# Mutating a minibinder against a Cytophagales lipocalin/cytosolic fatty-acid binding domain-containing protein

Target sequence: MTQSDSPLNLQALEGTWYIHFSDFPMWLKGDKQYPTFTYTIRRRKGVVGLKDEVRYLKNNKAKSINGFDVPVGAGHESFVWRGDGLLALLKSKWDIVYLDPAGTWAIIHFEKTLFTPEGYDVMARNGQLSEKVRQEIQEKLSELGLLSRMKAIAQK

Starting binder sequence: MDEYRKRKERIKRQLRQLQRAIDRDEEDGGFSEEVQHLKREVLRVFRSFDGDDDREFFLDLFLEAA

Predicted starting complex, target first:
């Protein structure tokens, strides 16, 4: 180990996460269903980061938001996101607030952007939450003062 | 209402123009004067909207165009 505060390994984020709770209007309006985040470790222009694909259904059609997350600082806990192509006009700063010890669910925070308010997502590896994990998430949200802000997001 | 609809249609046209300019500027030649100009124009219009409902609407519009 190279540091006293070991950085989060980007591999801990790699793969697909299902959004189970959020306070973002875009998910809460109900017209964008079953959102997932998929991260893949990639190098772009000399920087190792995460290729970032957000997927959802709208009017029964698959939609995606694509971009790239550049880690900020040695801890790999904070990121600057930029969209691809037309979406390159979009920039978002986000960080990992909590990752459970087993690495199966996380709370992430996004700073306010030109188009979106600041807010939180709870994401998990499993598309269905056991009652135990749901209770763990709700207890953590309560501990952080976020429980009343967060609404459940349907999956599958 | 009529002014809001005109603003909506204007930004749809601008997003289509920007997308076409990006496509013409294929690969990574991507810093053409046309693309840069259209980016600035789109951002100018987005920044003229400052209500939360307006921002959500334009985010949806932007995502539909992308």
């Amino acid at each position: 180990m190279t540091q006293s505060d070991s950085p989060l390994n980007l591999q801990a984020l790699e793969g697909t996460w299902y959004i189970h709770f959020s306070d973002f209007p875009m998910w809460l309006k109900g017209d964008k269903q079953y959102p997932t985040f998929t991260y893949t470790i990639r190098r772009r222009k000399g920087v190792v980061g995460l290729k970032d694909e957000v997927r959802y259904l709208k009017n029964n059609k698959a939609k995606s938001i694509n971009g790239f997350d550049v880690p900020v600082g040695a801890g790999h806990e904070s990121f600057v996101w930029r969209g691809d192509g037309l979406l390159a006009l979009l920039k978002s700063k986000w960080d990992i607030v909590y990752l459970d010890p087993a690495g199966t669910w996380a709370i992430i925070h996004f700073e306010k952007t030109l188009f979106t308010p600041e807010g939180y997502d709870v994401m998990a590896r499993n598309g269905q939450l056991s009652e135990k994990v749901r209770q763990e998430i709700q207890e953590k949200l309560s501990e952080l003062g976020l429980l009343s802000r967060m609404k459940a997001i349907a999956q599958k | 209402m009529d002014e809001y609809r005109k603003r909506k249609e204007r930004i749809k046209r601008q997003l289509r123009q920007l997308q076409r300019a990006i496509d013409r500027d294929e690969e990574d030649g991507g810093f053409s004067e046309e693309v840069q100009h259209l980016k600035r124009e789109v951002l100018r219009v987005f920044r003229s909207f400052d209500g939360d409902d307006d921002r959500e609407f334009f985010l949806d519009l932007f995502l539909e165009a992308a």

All structures and effects on binding described here were computed predictions, not measurements.

## Trial 1

The binder received F46Y, L59H and L63V. In helix 2, F46 had rested against target F115, while in helix 3, L59 had contacted target M26 and F115, and L63 target I65.

The combination was expected to reduce affinity, so the starting binder remained the working design. No reliable bound arrangement emerged. Making two nonpolar contacts more polar and shortening another may have weakened the fit, but the mutations could not be judged separately.

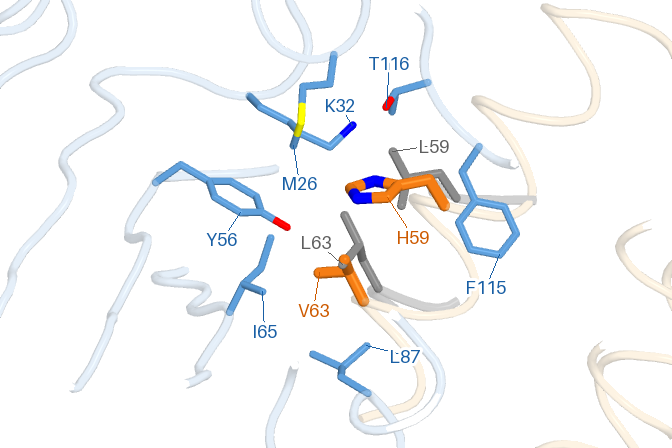
Binder mutations L63V and L59H near target M26, I65 and F115, with old side chains in gray, new ones in orange and target residues in blue. Throughout, dashed lines are the polar contacts of just the one model drawn; the text goes by what most predictions agree on, which may be fewer bonds.

## Trial 2

E56R, F62W, A65E and A66D altered helix 3 and the binder's tail. F62 had lain against target L86, L89 and L90, and A66 against L87. E56 had grazed target P25, K29 and F115, and A65 had grazed L86.

Affinity was expected to fall, and the set was dropped. The complex was again too uncertain to yield contacts. A larger ring and new acids beside the target's leucines, or an arginine near its K29, were all plausible liabilities.

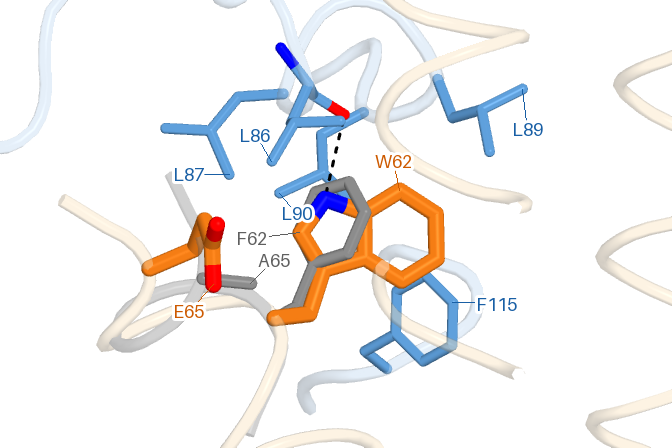
Binder mutations F62W and A65E with target L86, L87, L89, L90 and F115.

## Trial 3

R44N replaced a helix 2 arginine that had no lasting contact with the target.

Expected affinity was essentially unchanged, and R44 stayed. The asparagine did not engage the target either, which suggested that this position mattered little. Binder F46 picked up target L114 without evident benefit.

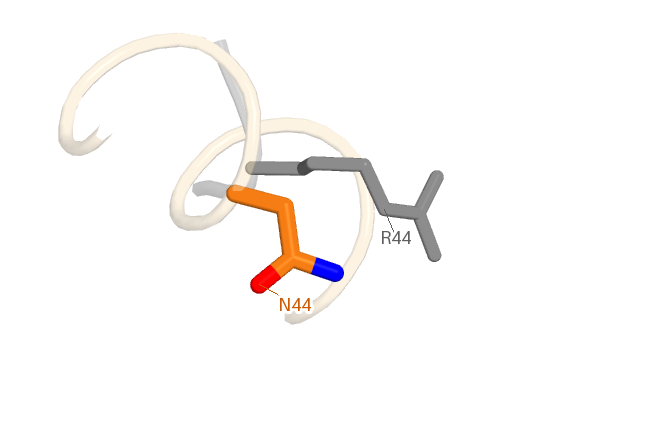
Binder mutation R44N, with no target residue near enough to draw.

## Trial 4

F62L changed only the helix 3 phenylalanine that sat against target L86, L89 and L90.

This mutation was expected to enhance affinity and entered the working design. L62 kept those partners and added target L87, while binder L59 reached target L90. A smaller, flexible side chain probably nested among the target's leucines more easily than a flat ring.

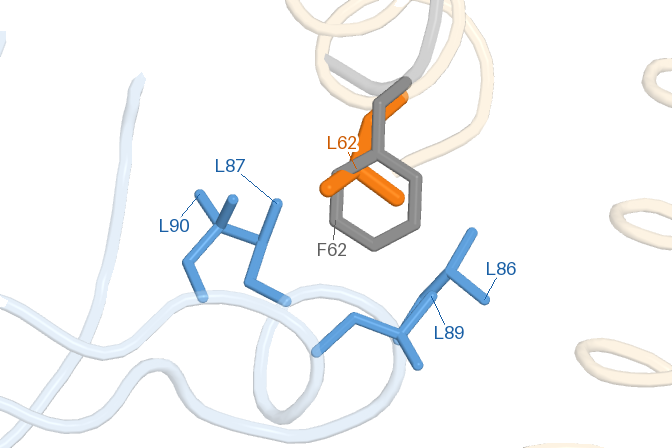
Binder mutation F62L among target L86, L87, L89 and L90.

## Trial 5

L43E, F49A and D52E came next. L43, in helix 2, had touched target L89. Neither loop residue F49 nor helix 3 residue D52 had held a contact with the target.

Together they were expected to enhance affinity, and all were carried forward. E43 still lay against target L89, presumably through its methylene groups, E52 brushed target P117, and A49 made no contact. Binder I22 lost target G85, and binder K39 came near the similarly charged target R82. These contacts did not explain the gain.

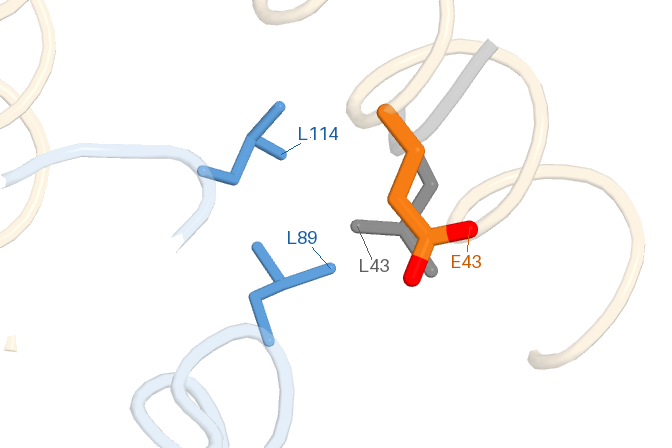
Binder mutation L43E beside target L89 and L114.

## Trial 6

The mutations were E27G, K39M and E56Q. Loop residue E27 had not engaged the target. K39, in helix 2, had contacted target L89 close to the positive R82, and E56 had rested on target P25.

An enhancement of affinity was expected, and this became the working design. M39 met target A88 and L89, Q56 retained P25, and G27 stayed clear. Binder I22, F31 and L59 gained target G85, A88 and M26, respectively. Methionine may have helped by removing a repulsion while keeping a long nonpolar chain, though it was not tested alone.

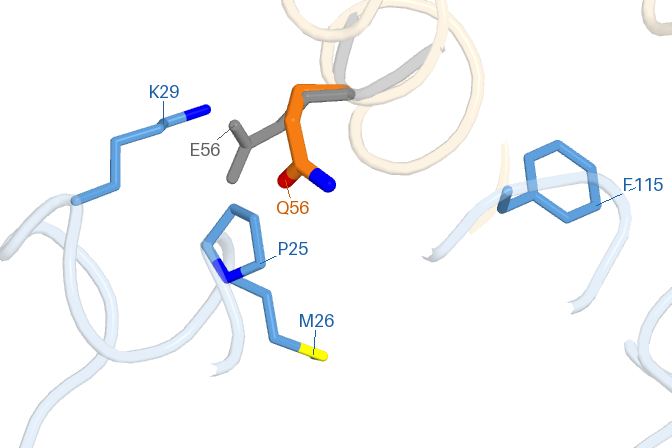
Binder mutation E56Q with target P25, M26, K29 and F115.

## Trial 7

I22Y, D28G, E43I and L62I were combined. I22, in helix 1, had touched target G85 and L86, and loop residue D28 had skimmed target K45. In the working design, E43 contacted target L89 and now formed a salt bridge with K91, while L62 met target L86, L87, L89, L90 and F115.

The set was expected to reduce affinity sharply and was discarded. Y22 lost target L86, G28 made no contact, I43 gave up the salt bridge, and I62 lost target L86 and L87. Binder M39, Q56 and L59 also shed contacts, although E52 gained target P117. Isoleucine branches closer to the backbone than leucine and may have fitted poorly at 62, but the lost charge pair could have mattered as much.

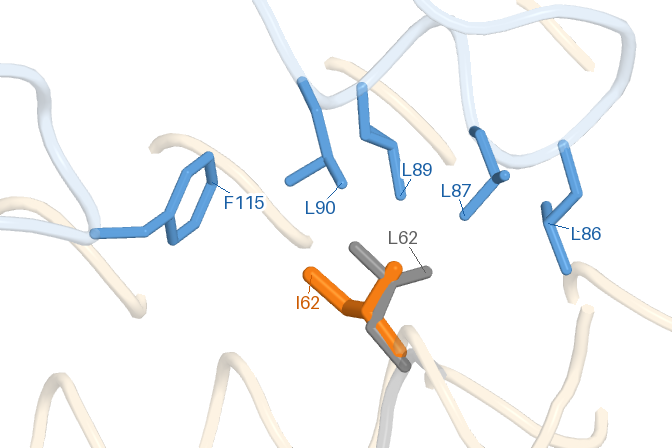
Binder mutation L62I with target L86, L87, L89, L90 and F115.

## Trial 8

K6R in helix 1 was paired with F57T and L61I in helix 3. None of the original residues had consistently touched the target.

No real shift in affinity was expected, and the working design stood. The replacements also stayed off the target, which probably explained the tolerance. Binder I22 slipped from target G85 at no apparent cost.

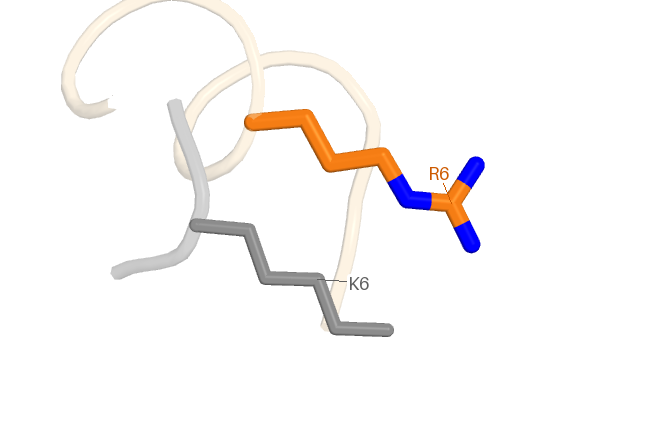
Binder mutation K6R, with no target residue within drawing range.

## Trial 9

This trial introduced A21S, V35S, V42I and D54E across the three helices. Only V42, in helix 2, had been in steady contact with the target, at L89.

The mutations were expected to enhance affinity and were adopted. I42 still met target L89, the other new residues made no contact, and binder M39 lost target A88. Isoleucine's extra carbon may have filled the space beside L89 better, but the contacts offered no clear explanation.

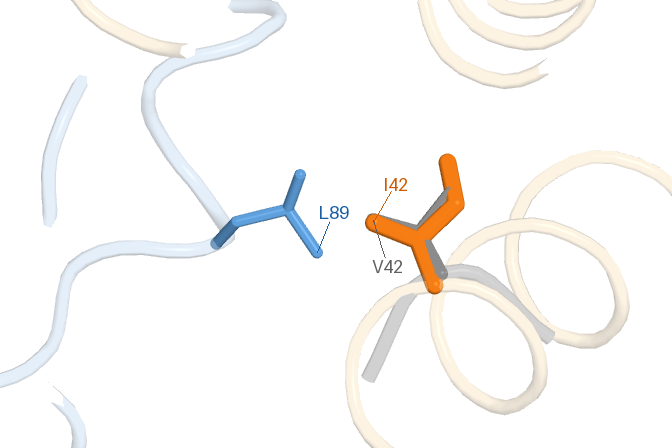
Binder mutation V42I next to target L89.

## Trial 10

Y4L and E9A changed helix 1 residues that had not engaged the target. E64D shortened the helix 3 acid that formed a salt bridge with target K58.

Expected affinity stayed about level, so none was kept. L4 and A9 remained out of contact, and D64 still paired with target K58, whose flexible side chain could presumably accommodate either acid.

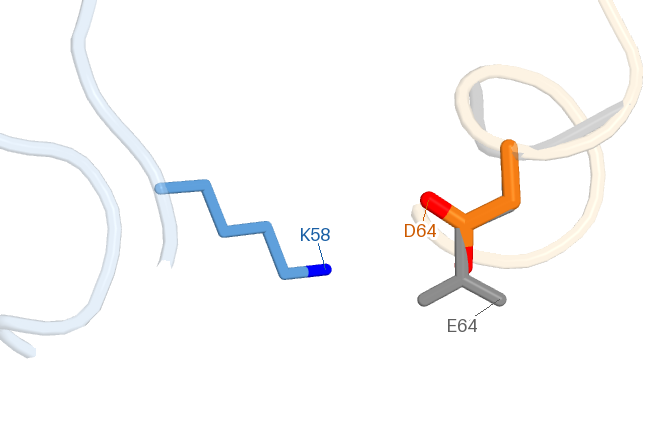
Binder mutation E64D and target K58.

## Trial 11

G29D, F46W, L59Y and A66S were made together. The backbone of binder loop residue G29 had hydrogen-bonded to target K45. F46 had contacted target F115, L59 target M26, L90 and F115, and A66 target L87.

Reduced affinity was expected, and the working design was retained. Every old contact at these positions survived, and W46 added target L89 while Y59 added T116. However, binder E43 lost target L89 and its salt bridge with K91, and binder E52 lost target P25. The larger rings may have gained their contacts by displacing neighbors.

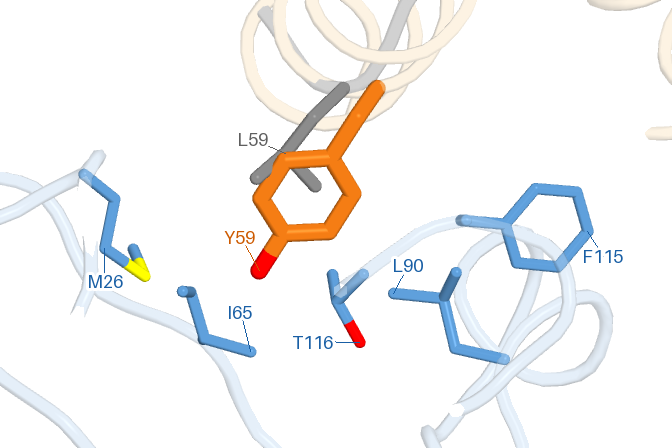
Binder mutation L59Y with target M26, I65, L90, F115 and T116.

## Trial 12

The binder was given R47K, E52Q and D60P. R47, in helix 2, had leaned on target L114, and E52 on target P25. D60, in helix 3, had formed salt bridges with target K29 and K32, despite the nearby target D31.

A large reduction in affinity was expected, and the mutations were rejected. K47 kept target L114, which binder F46 also reached, but Q52 and P60 had no stable partners. Binder E43 lost its bridge to target K91, and Q56 left target P25 and K29. Proline was the likeliest cause, since it removed a paired charge and cannot donate the backbone hydrogen bond a helix needs, though its effect was not isolated.

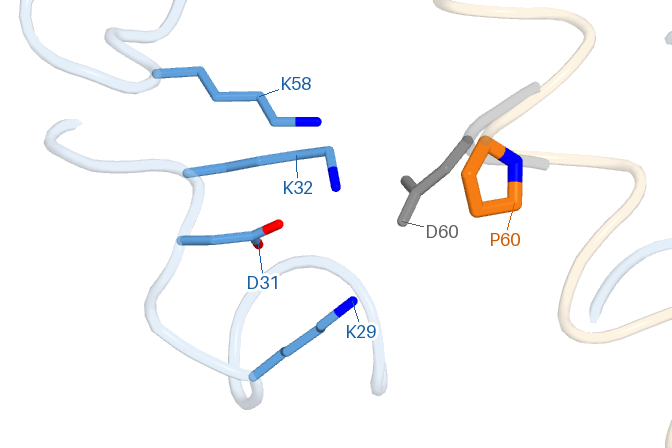
Binder mutation D60P near target K29, D31, K32 and K58.

## Trial 13

Q19W, M39Y, E43Q and E64Q formed the next set. Q19, in helix 1, had just reached target L86, and M39 had contacted L89. E43 had touched target L89 and L114 and paired with K91, while E64 had paired with target K58.

These were expected to reduce affinity greatly and were not kept. W19 settled against target L86 and Y39 retained L89, but both salt bridges vanished. Q43 held only target L89, Q64 held nothing, and binder Q56 lost target K29. Glutamine resembles glutamate in size, so the lost bridges pointed to the value of charge, although the added rings may also have hurt.

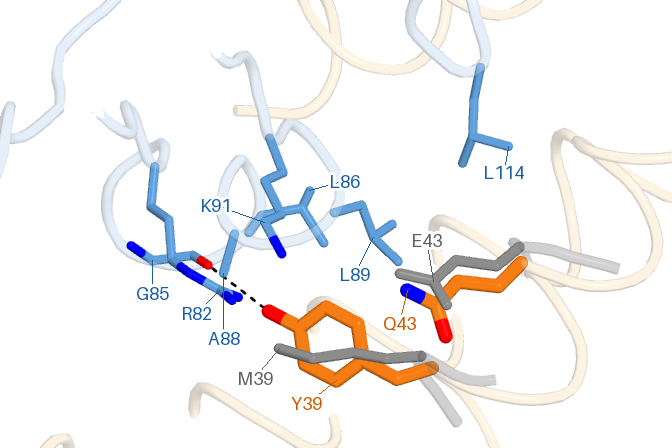
Binder mutations M39Y and E43Q with target R82, L86, A88, L89, K91 and L114.

## Trial 14

L18F, E52V, L62Y and A65I were tried together. L18, in helix 1, had contacted target L86 and L89, and E52 target P25. L62 had sat among target L86, L87, L89, L90 and F115, with A65 at the edge of L86.

The variant was expected to reduce affinity and was set aside. Y62 kept the leucine's partners and hydrogen-bonded to the target backbone at L86, A88 and L89, while binder F46 gained L89. However, F18 lost target L89, V52 lost P25, and I65 only grazed L86. Binder E43 lost its bridge to target K91, and Q56 lost target P25 and a hydrogen bond to the F115 backbone. As in trial 4, a ring at 62 may have seated the binder less well than leucine, here despite the new hydrogen bonds.

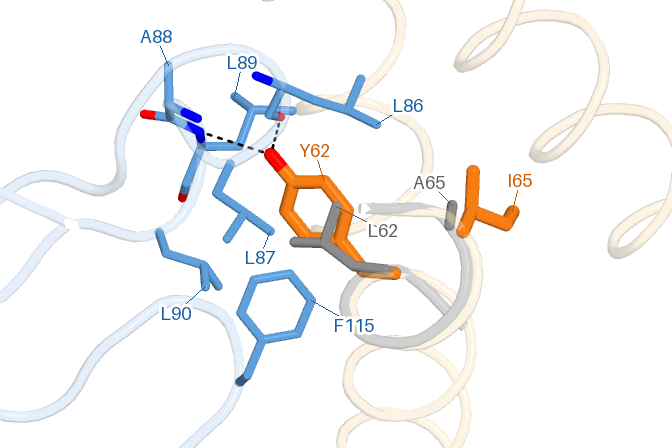
Binder mutations L62Y and A65I with target L86, L87, A88, L89, L90 and F115.

## Trial 15

I22L altered a helix 1 residue that by then only lightly touched target G85 and L86.

The expected effect on affinity was negligible, and I22 stayed. L22 made firmer contact with both target residues, so closer packing at this spot seemed to add little.

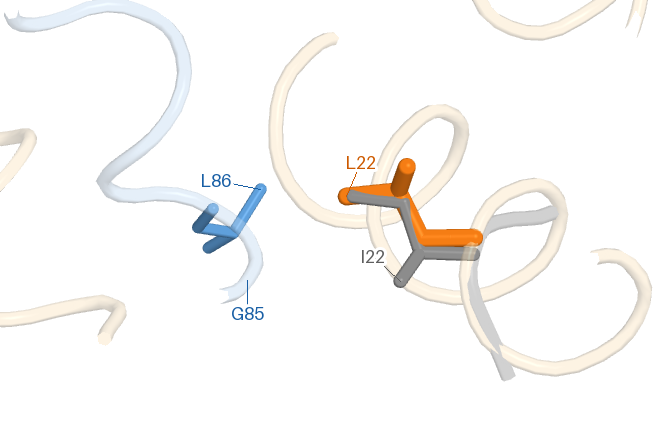
Binder mutation I22L beside target G85 and L86.

## Trial 16

E64D was tested alone, again shortening the binder's salt bridge partner for target K58.

Affinity was expected to remain about the same, and the working design kept E64. The bridge persisted with aspartate, supporting the inference from trial 10 that either acid would serve.

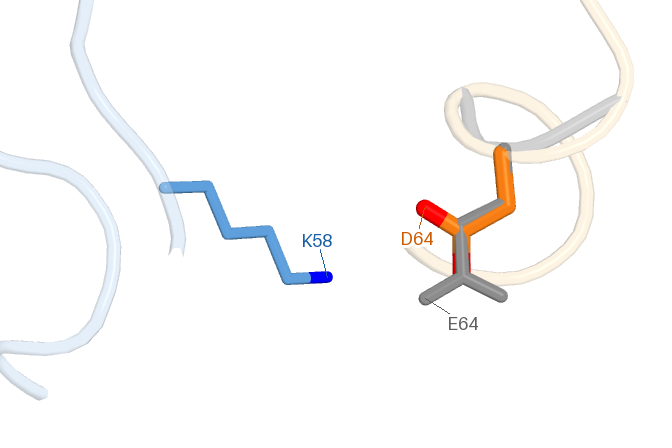
Binder mutation E64D, made alone, with target K58.

## What the predictions favored

The best design came from trial 9 and carried A21S, E27G, V35S, K39M, V42I, L43E, F49A, D52E, D54E, E56Q and F62L. Its interface was modelled with confidence, and it was expected to have much higher affinity than the starting binder.

Final binder sequence: MDEYRKRKERIKRQLRQLQRSIDRDEGDGGFSEESQHLMREIERVFRSADGEDERQFFLDLLLEAA

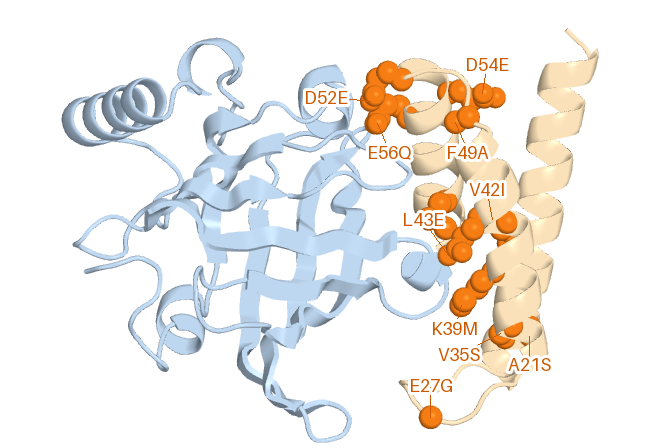
The final complex, with the target in pale blue, the binder in pale orange and side chains that differ from the start as orange spheres.

The predictions favored nonpolar side chains of moderate size around target L86, L87, L89 and L90, supplied by binder L18, M39, I42, L59 and L62. Leucine at 62 had the firmest support, as the only improvement made by a single mutation. Binder F46, R55, F58 and L59 covered target F115, R47 met L114, and L63 met I65. Binder E52 and Q56 lay against target P25, and Q56 also hydrogen-bonded to the F115 backbone.

Around this nonpolar center, the favored design placed acids opposite the target's lysines: binder E43 with K91, D60 with K29 and K32, and either glutamate or aspartate at 64 with K58. Binder positions 4, 6, 9, 44, 57 and 61 tolerated the substitutions tried.

Although the evidence came from combined mutations, the predictions argued against removing those acids, putting proline in helix 3, or using isoleucine at 62. They also disfavored sets that brought new or larger rings to binder positions 18, 19, 22, 39, 46, 59 or 62, even when those rings made additional contacts.